# Side-chain swaps in a cytochrome C minibinder

The target is cytochrome C from Roseobacteraceae.

Target sequence: MKRYVTLALAMAGTAAIAHSDVKDPNVQKRMAGMKEMAAQMKTLGAMSKGQSTFDASAANAALDAISTQATSIPALFEVEANDPQSEALPRIWTDHDTFINHAARLNETAETLTGTVQQKSDLGRAMKQLGQSCRGCHETFKE

Starting binder: MRRRRRRRYLRFLEDLFFRLMDLAFDLMERLEEREEENGDEDGDGDGDFDFVFAEAADLFEAMFESFGQM

Structure prediction before any mutation:
């Protein structure tokens, strides 16, 4: 009677995570890559909100990770593919050069900011510049 | 139809984010001026900056969470 407890409850049957609903491997990889970058942005936000202690080294590491992940954006969007769950617009591929230039600017912004955060005000400036890159891309290329 | 509503909402968030960031920087600039004049009498100004900055950070995170849907 000792095995009754443990395993059955783990099957709360997690309404299985939606990633299995996206069937195109290119879309799956693309959305996963963009979510990883968003997680780094969230690290910066958590320090700014006081949810985690401000740590200049951690902030600069997050910026470096964002820069690295931005270099992957062109490859992630190279193959035109879409899914109803993706908010990517077809214009990404009909105006691909402009989209790639936005990715390059995000990379450059994050790379330039890496190593510059020493105090909370520096983190604020970093968020503002990253937010400018986000808005530029969202207006043209996102639903 | 949902696309237009979501784009308007995202634009609203972005506009609010930048307005809050501008306010946070203005508050920080005032704090620095007070420190130079008096050194010690700067009481509560940090609290206002921290609050506005935290609100802007929430919007920052929301903007980039949306990014992860591409």
């Amino acid at each position: 009677m000792k095995r009754y407890v443990t395993l059955a409850l783990a099957m709360a049957g997690t309404a299985a995570i939606a990633h299995s609903d996206v069937k195109d491997p290119n879309v799956q990889k693309r959305m996963a890559g963009m979510k990883e970058m968003a997680a780094q942005m969230k690290t910066l936000g958590a320090m700014s909100k006081g949810q985690s202690t401000f740590d200049a080294s951690a902030a600069n590491a997050a910026l470096d990770a964002i820069s690295t992940q931005a270099t992957s954006i062109p490859a992630l969007f190279e193959v035109e593919a879409n899914d109803p769950q993706s908010e990517a617009l077809p214009r990404i591929w009909t105006d691909h050069d402009t989209f790639i230039n936005h990715a390059a600017r995000l990379n450059e912004t994050a790379e330039t900011l890496t190593g510059t955060v020493q105090q909370k005000s520096d983190l604020g400036r970093a968020m503002k510049q990253l937010g400018q890159s986000c808005r530029g891309c969202h207006e043209t290329f996102k639903e | 139809m949902r696309r237009r509503r979501r784009r308007r909402y995202l634009r609203f968030l972005e506009d609010l984010f930048f307005r809050l960031m501008d306010l946070a920087f203005d508050l920080m600039e005032r704090l620095e001026e007070r420190e130079e004049e008096n050194g010690d009498e700067d009481g509560d100004g940090d609290g206002d900056f921290d609050f506005v900055f935290a609100e802007a950070a929430d919007l920052f995170e929301a903007m980039f969470e949306s990014f992860g849907q591409m």

All structures and binding outcomes here are computed predictions, with no measurements behind them.

## S66F

Problem: What does S66F do in the binder's second helix?

Solution: Predicted binding is weaker. Serine hydrogen-bonds to target K142, and phenylalanine replaces its hydroxyl with a bulky ring. That may suit this polar site poorly, though the candidate cannot be placed reliably on the target. The starting design remains the baseline, the best design so far.

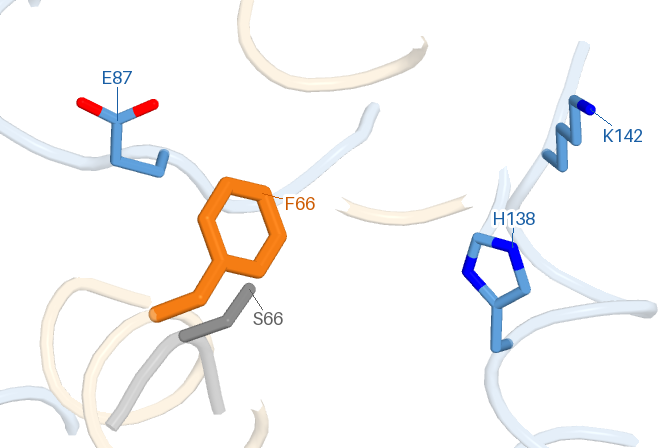
S66F is shown with target E87, H138 and K142, with the old side chain gray, the new one orange and target residues blue. These views use one predicted model apiece and draw its polar contacts as dashes; the description keeps to bonds found in a majority of the models.

## Q69E

Problem: How does an acid fare at the end of helix 2, with Q69E?

Solution: The prediction is essentially unchanged, so the baseline stays. Both residues pack against target E87 and share a backbone hydrogen bond with it. Glutamate adds a salt bridge to target K35 but brings negative charge close to E87, so attraction and repulsion may cancel.

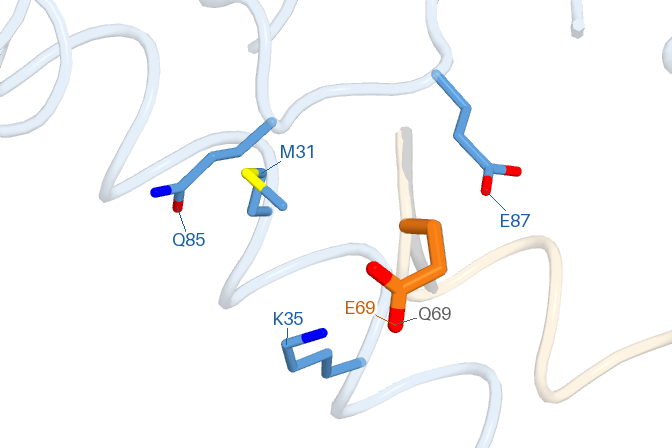
Q69E is shown with target M31, K35, Q85 and E87.

## R7K, L10Q and E61D

Problem: What follows from combining R7K and L10Q in helix 1 with E61D in helix 2?

Solution: The calculation disfavors this candidate, and it is dropped. In the baseline, R7 rests against target E143 and L10 against target H138, while E61 bonds to the target's K49 side chain and A46 backbone. The shorter aspartate may not reach those partners, but no dependable pose emerges and no swap can be singled out.

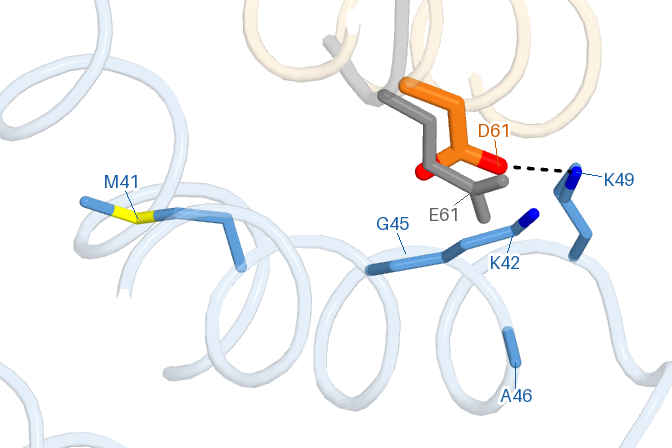
E61D is shown with target K42, G45, A46 and K49.

## F25Q, D50E and Q69R

Problem: How does F25Q in helix 1 fare alongside D50E and Q69R in helix 2?

Solution: The result is a predicted gain, and all three swaps enter the baseline. R69 keeps the backbone bond to target E87 and adds a salt bridge to it, despite lying near the target's positive K142. E50 preserves the salt bridge to target K120. Q25 gives up the ring's packing on target G124 and R125 and only grazes K128. The new charge pairing at 69 is a plausible contributor, but the credit belongs to the set.

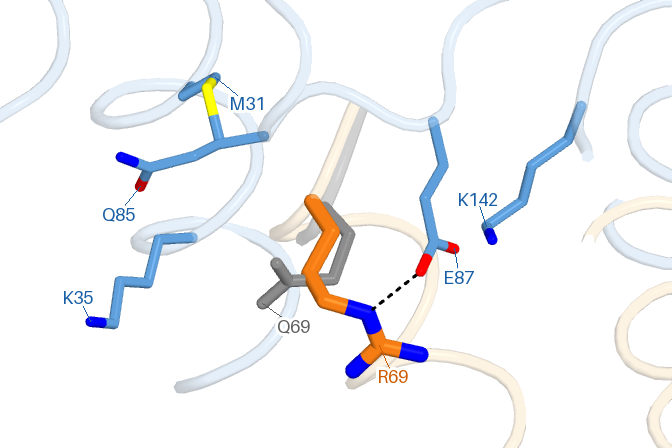
Q69R is shown with target K35, Q85, E87 and K142.

## R11A, D58E and F60L

Problem: What happens with R11A in helix 1 plus D58E and F60L in helix 2?

Solution: A large predicted loss leaves the baseline in place. R11 and D58 normally form salt bridges with target E139 and K49, respectively, and F60 sits against target M41, M127 and L130. Alanine removes a charge, and leucine may underfill that hydrophobic patch. With no reliable pose, their separate roles are unknown.

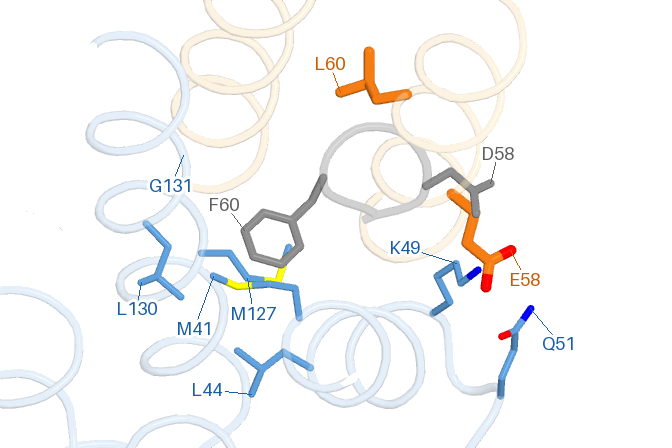
F60L and D58E are overlaid on the earlier pose, with target M41, K49, M127 and L130.

## G68P

Problem: What is the effect of G68P, late in helix 2?

Solution: The predicted effect is strongly negative, so glycine stays. G68 only brushes target M31, M34 and K35, and the candidate's placement is uncertain. Proline restricts the backbone and lacks an amide hydrogen, so it may distort the turn carrying binder F67 and R69.

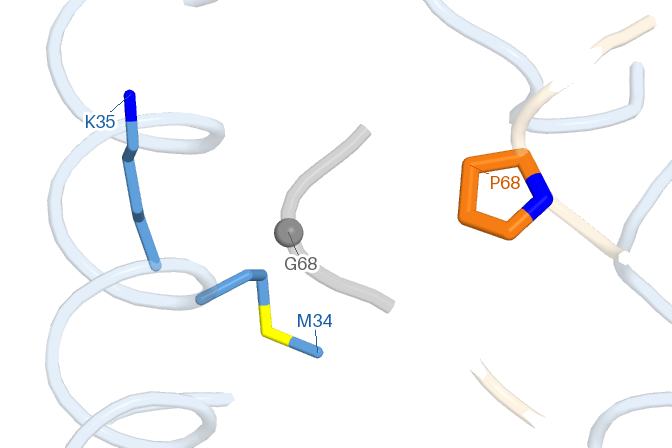
G68P is overlaid on the earlier pose, with target M34 and K35.

## R3E, F18Y and E50F

Problem: How do R3E and F18Y in helix 1 combine with E50F in helix 2?

Solution: Predicted binding is far weaker, and none is kept. R3E reverses a charge paired with target E143, and E50F removes one paired with target K120. F18Y adds a hydroxyl to a ring lying against target K128, G131, Q132 and R135. Any of these could matter, and there is no trustworthy pose to separate them.

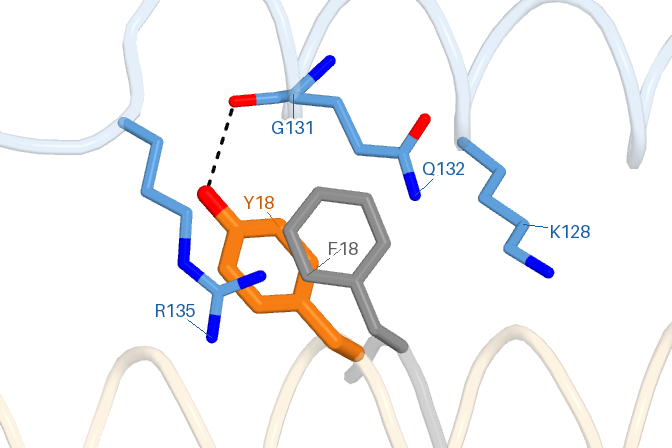
F18Y is shown with target K128, G131, Q132 and R135.

## D58T and F67Y

Problem: What do D58T and F67Y do together in helix 2?

Solution: The pair is strongly disfavored by the calculation and discarded. Threonine cannot reproduce the salt bridge from D58 to target K49. F67 nestles among target M34, C134, C137, H138 and K142, where an extra hydroxyl may be hard to accommodate. Either explanation is tentative, since the new contacts are unresolved.

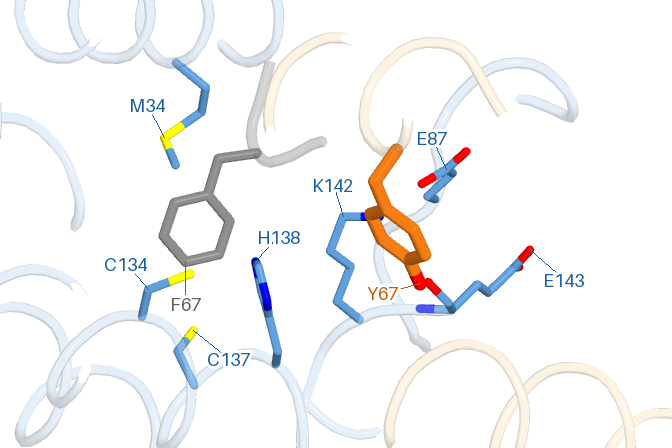
F67Y is overlaid on the earlier pose, with target M34, C134, C137, H138 and K142.

## F18M

Problem: Does it matter when F18M trades a ring in helix 1 for a flexible chain?

Solution: It brings a predicted loss, and F18 stays. Methionine still packs against target K128 and Q132 but loses G131 and R135. Nearby, binder E14 loses its packing on target R135, and binder F17 on target M127. The flat ring probably covers this stretch of helix more fully.

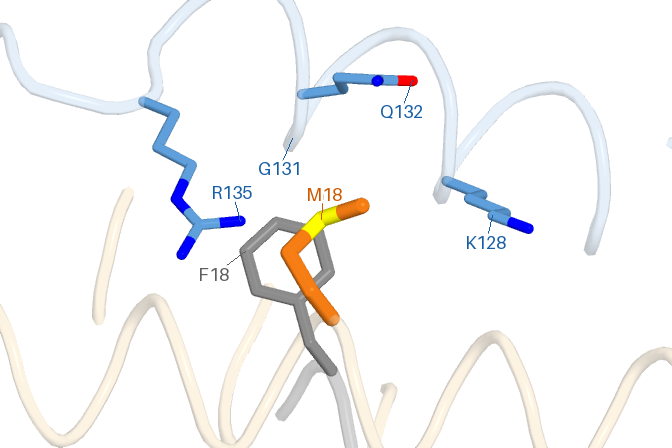
F18M is shown with target K128, G131, Q132 and R135.

## R3K

Problem: What does R3K change near the start of helix 1?

Solution: The predicted effect is about neutral, and the baseline stands. Arginine packs and forms a salt bridge with target E143, whereas lysine finds no lasting partner. That contact appears dispensable in this setting.

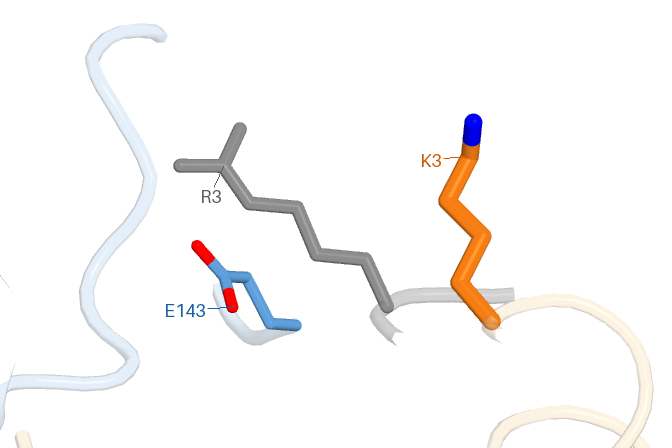
R3K is shown with target E143.

## R3S, R6D and E61P

Problem: How does a candidate fare with R3S and R6D in helix 1 and E61P in helix 2?

Solution: The predicted loss is large, and the swaps are set aside. In the baseline, R3 pairs with target E143, R6 with target E87 and E143, and E61 with target K49. None of the replacements can keep those salt bridges. D6 may also repel the target's acids and proline may bend the helix, although the modelled complex is too uncertain to tell.

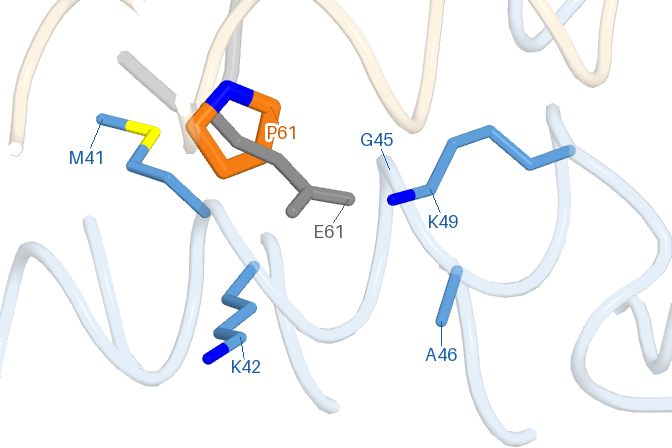
E61P is overlaid on the earlier pose, with target K42, G45, A46 and K49.

## M21I

Problem: What comes of M21I, which puts a branched side chain in helix 1?

Solution: Predicted binding is stronger, and I21 joins the baseline. Methionine packs against target G124, while isoleucine reaches both G124 and K128. Binder M28 also gains contact with target S121, and binder F53 with target L123. The stiffer side chain may seat better on the surface that glycine leaves open.

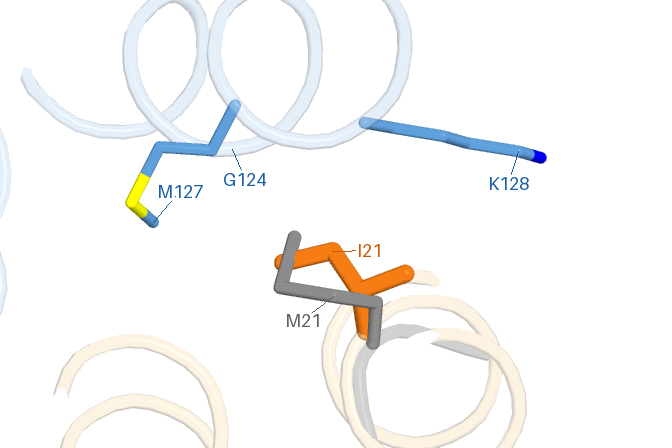
M21I is shown with target G124, M127 and K128.

## S66D

Problem: How does a small acid fare in helix 2, with S66D?

Solution: The calculation disfavors it, so serine stays. In this baseline, S66 lightly touches target E87, H138 and K142. Aspartate puts negative charge near E87, and binder F67 loses its packing on target C137 and K142. Repulsion may be unsettling this end of the helix.

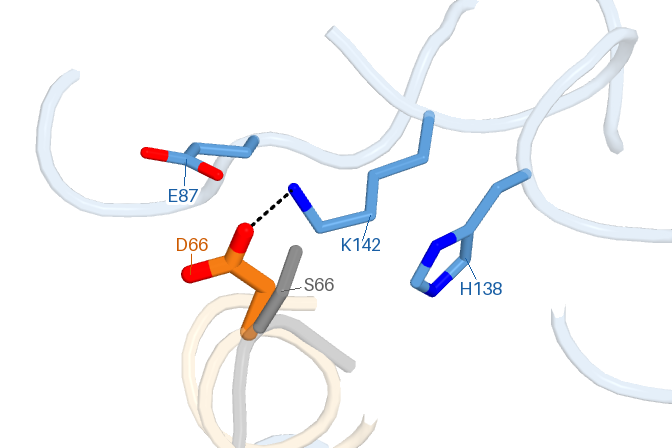
S66D is shown with target E87, H138 and K142.

## R3K and R7K

Problem: What happens when R3K and R7K are made together in helix 1?

Solution: The predicted effect is positive, and both lysines are carried forward. R3 only packs against target E143 in this baseline, while K3 also forms a salt bridge with it. K7 replaces arginine's glancing contacts with a hydrogen bond to the backbone of target E139. R3K alone is neutral on an earlier baseline, which suggests a role for K7, but R7K is never isolated.

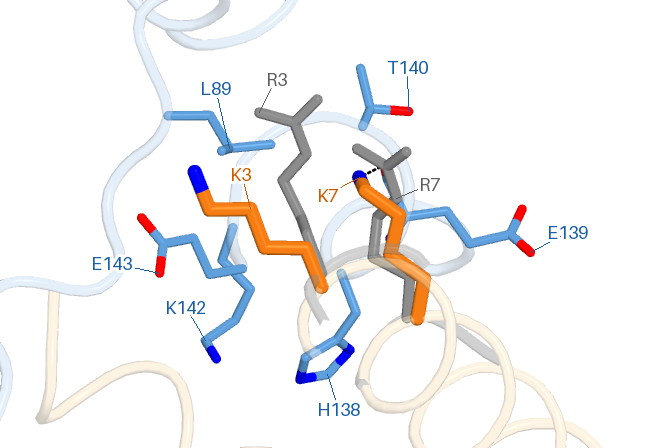
R7K and R3K are shown with target L89, E139, K142 and E143.

## E61P

Problem: What does E61P do on its own in helix 2?

Solution: Predicted binding is much weaker, and E61 is retained. Proline keeps the packing on target K42 and G45 but loses the K49 salt bridge and the hydrogen bond to the A46 backbone. Those polar links probably matter, though strain in the helix could also contribute.

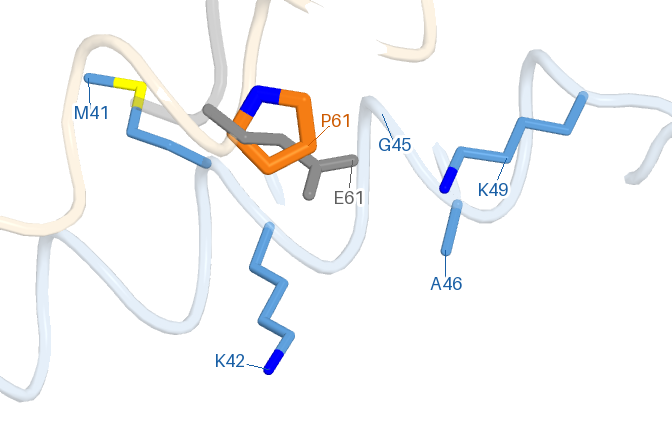
E61P is shown with target K42, G45, A46 and K49.

## F64V

Problem: How does shrinking a hydrophobic side chain in helix 2, with F64V, affect the design?

Solution: The swap is favored by the calculation and enters the baseline. Phenylalanine packs against target M41, L130 and G131, while valine meets M41 and K42. Contacts shift elsewhere too: binder K7 gains a hydrogen bond to the backbone of target K142, and binder R11 loses its salt bridge to target E139. Less bulk may let the binder settle differently, but the contacts do not clearly explain the gain.

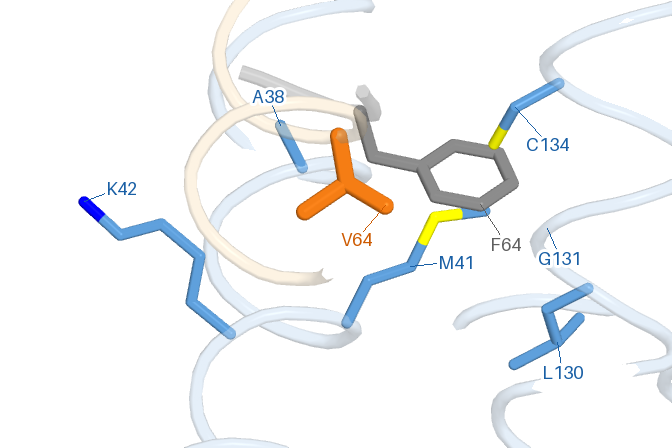
F64V is shown with target M41, K42, L130 and G131.

## D40I

Problem: What does D40I do in the loop between the binder's helices?

Solution: Predicted binding is about the same, and D40 stays. Neither residue makes persistent contact with the target, which probably explains why such different side chains fare alike.

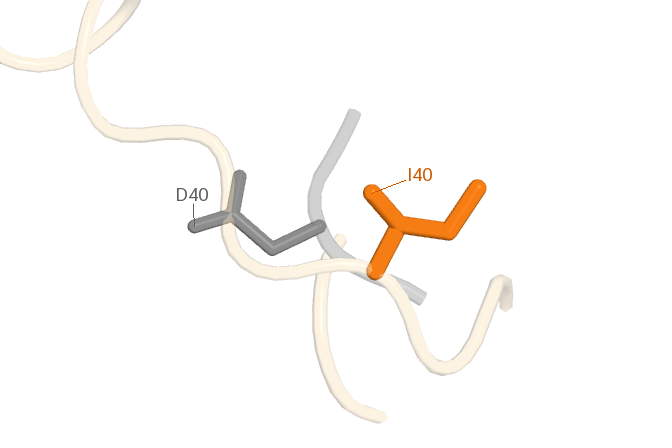
D40I is shown, with no target residue close enough to draw.

## F67Y and G68P

Problem: How do the neighboring swaps F67Y and G68P fare in helix 2?

Solution: They give a large predicted loss and are rejected. F67 now lies against target M34, M37, M41, C134 and H138, with G68 skimming the surface beside it. The candidate has no convincing pose. G68P alone is strongly disfavored on an earlier baseline, so proline could account for the result without any cost from tyrosine.

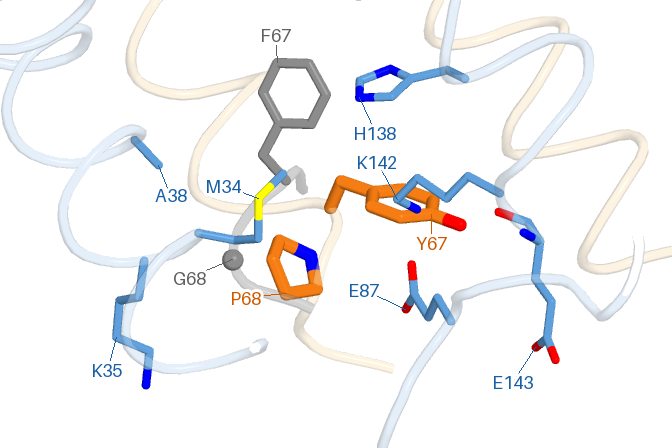
F67Y and G68P are overlaid on the earlier pose, with target M34, K35, A38 and H138.

## R3K, R7K, M21I, F25Q, D50E, F64V and Q69R

The best design overall is the baseline reached with F64V, carrying these seven swaps. Its predicted binding is far stronger than the starting design's, and its interface is modelled with confidence.

Final binder: MRKRRRKRYLRFLEDLFFRLIDLAQDLMERLEEREEENGDEDGDGDGDFEFVFAEAADLFEAMVESFGRM

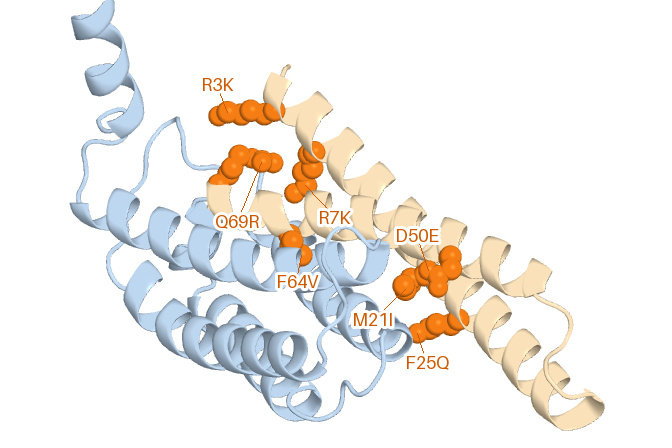
The whole final complex is shown with the target pale blue, the binder pale orange and side chains that differ from the start as orange spheres.

The predictions favor a hydrophobic center laid across the target's helices. Binder F17, F53 and F60 gather around target M127, and binder F67 covers target M34, M37 and M41, though none of these is tested alone. Single swaps support a ring at binder position 18 and compact, branched side chains at 21 and 64.

Around that center, the favored design offers complementary charges. Binder acids at 22, 50, 58, 61 and 65 meet target lysines, with glutamate at 61 also reaching the backbone of target A46. Basic residues at 3, 6 and 69 pair with target E143 or E87, and lysine at 7 bonds to the target backbone.

The calculations favor keeping serine at binder position 66 over phenylalanine or aspartate, and avoiding proline at 61 and 68. Leucine at 60 and tyrosine at 18 or 67 also call for caution, though they appear only in disfavored combinations.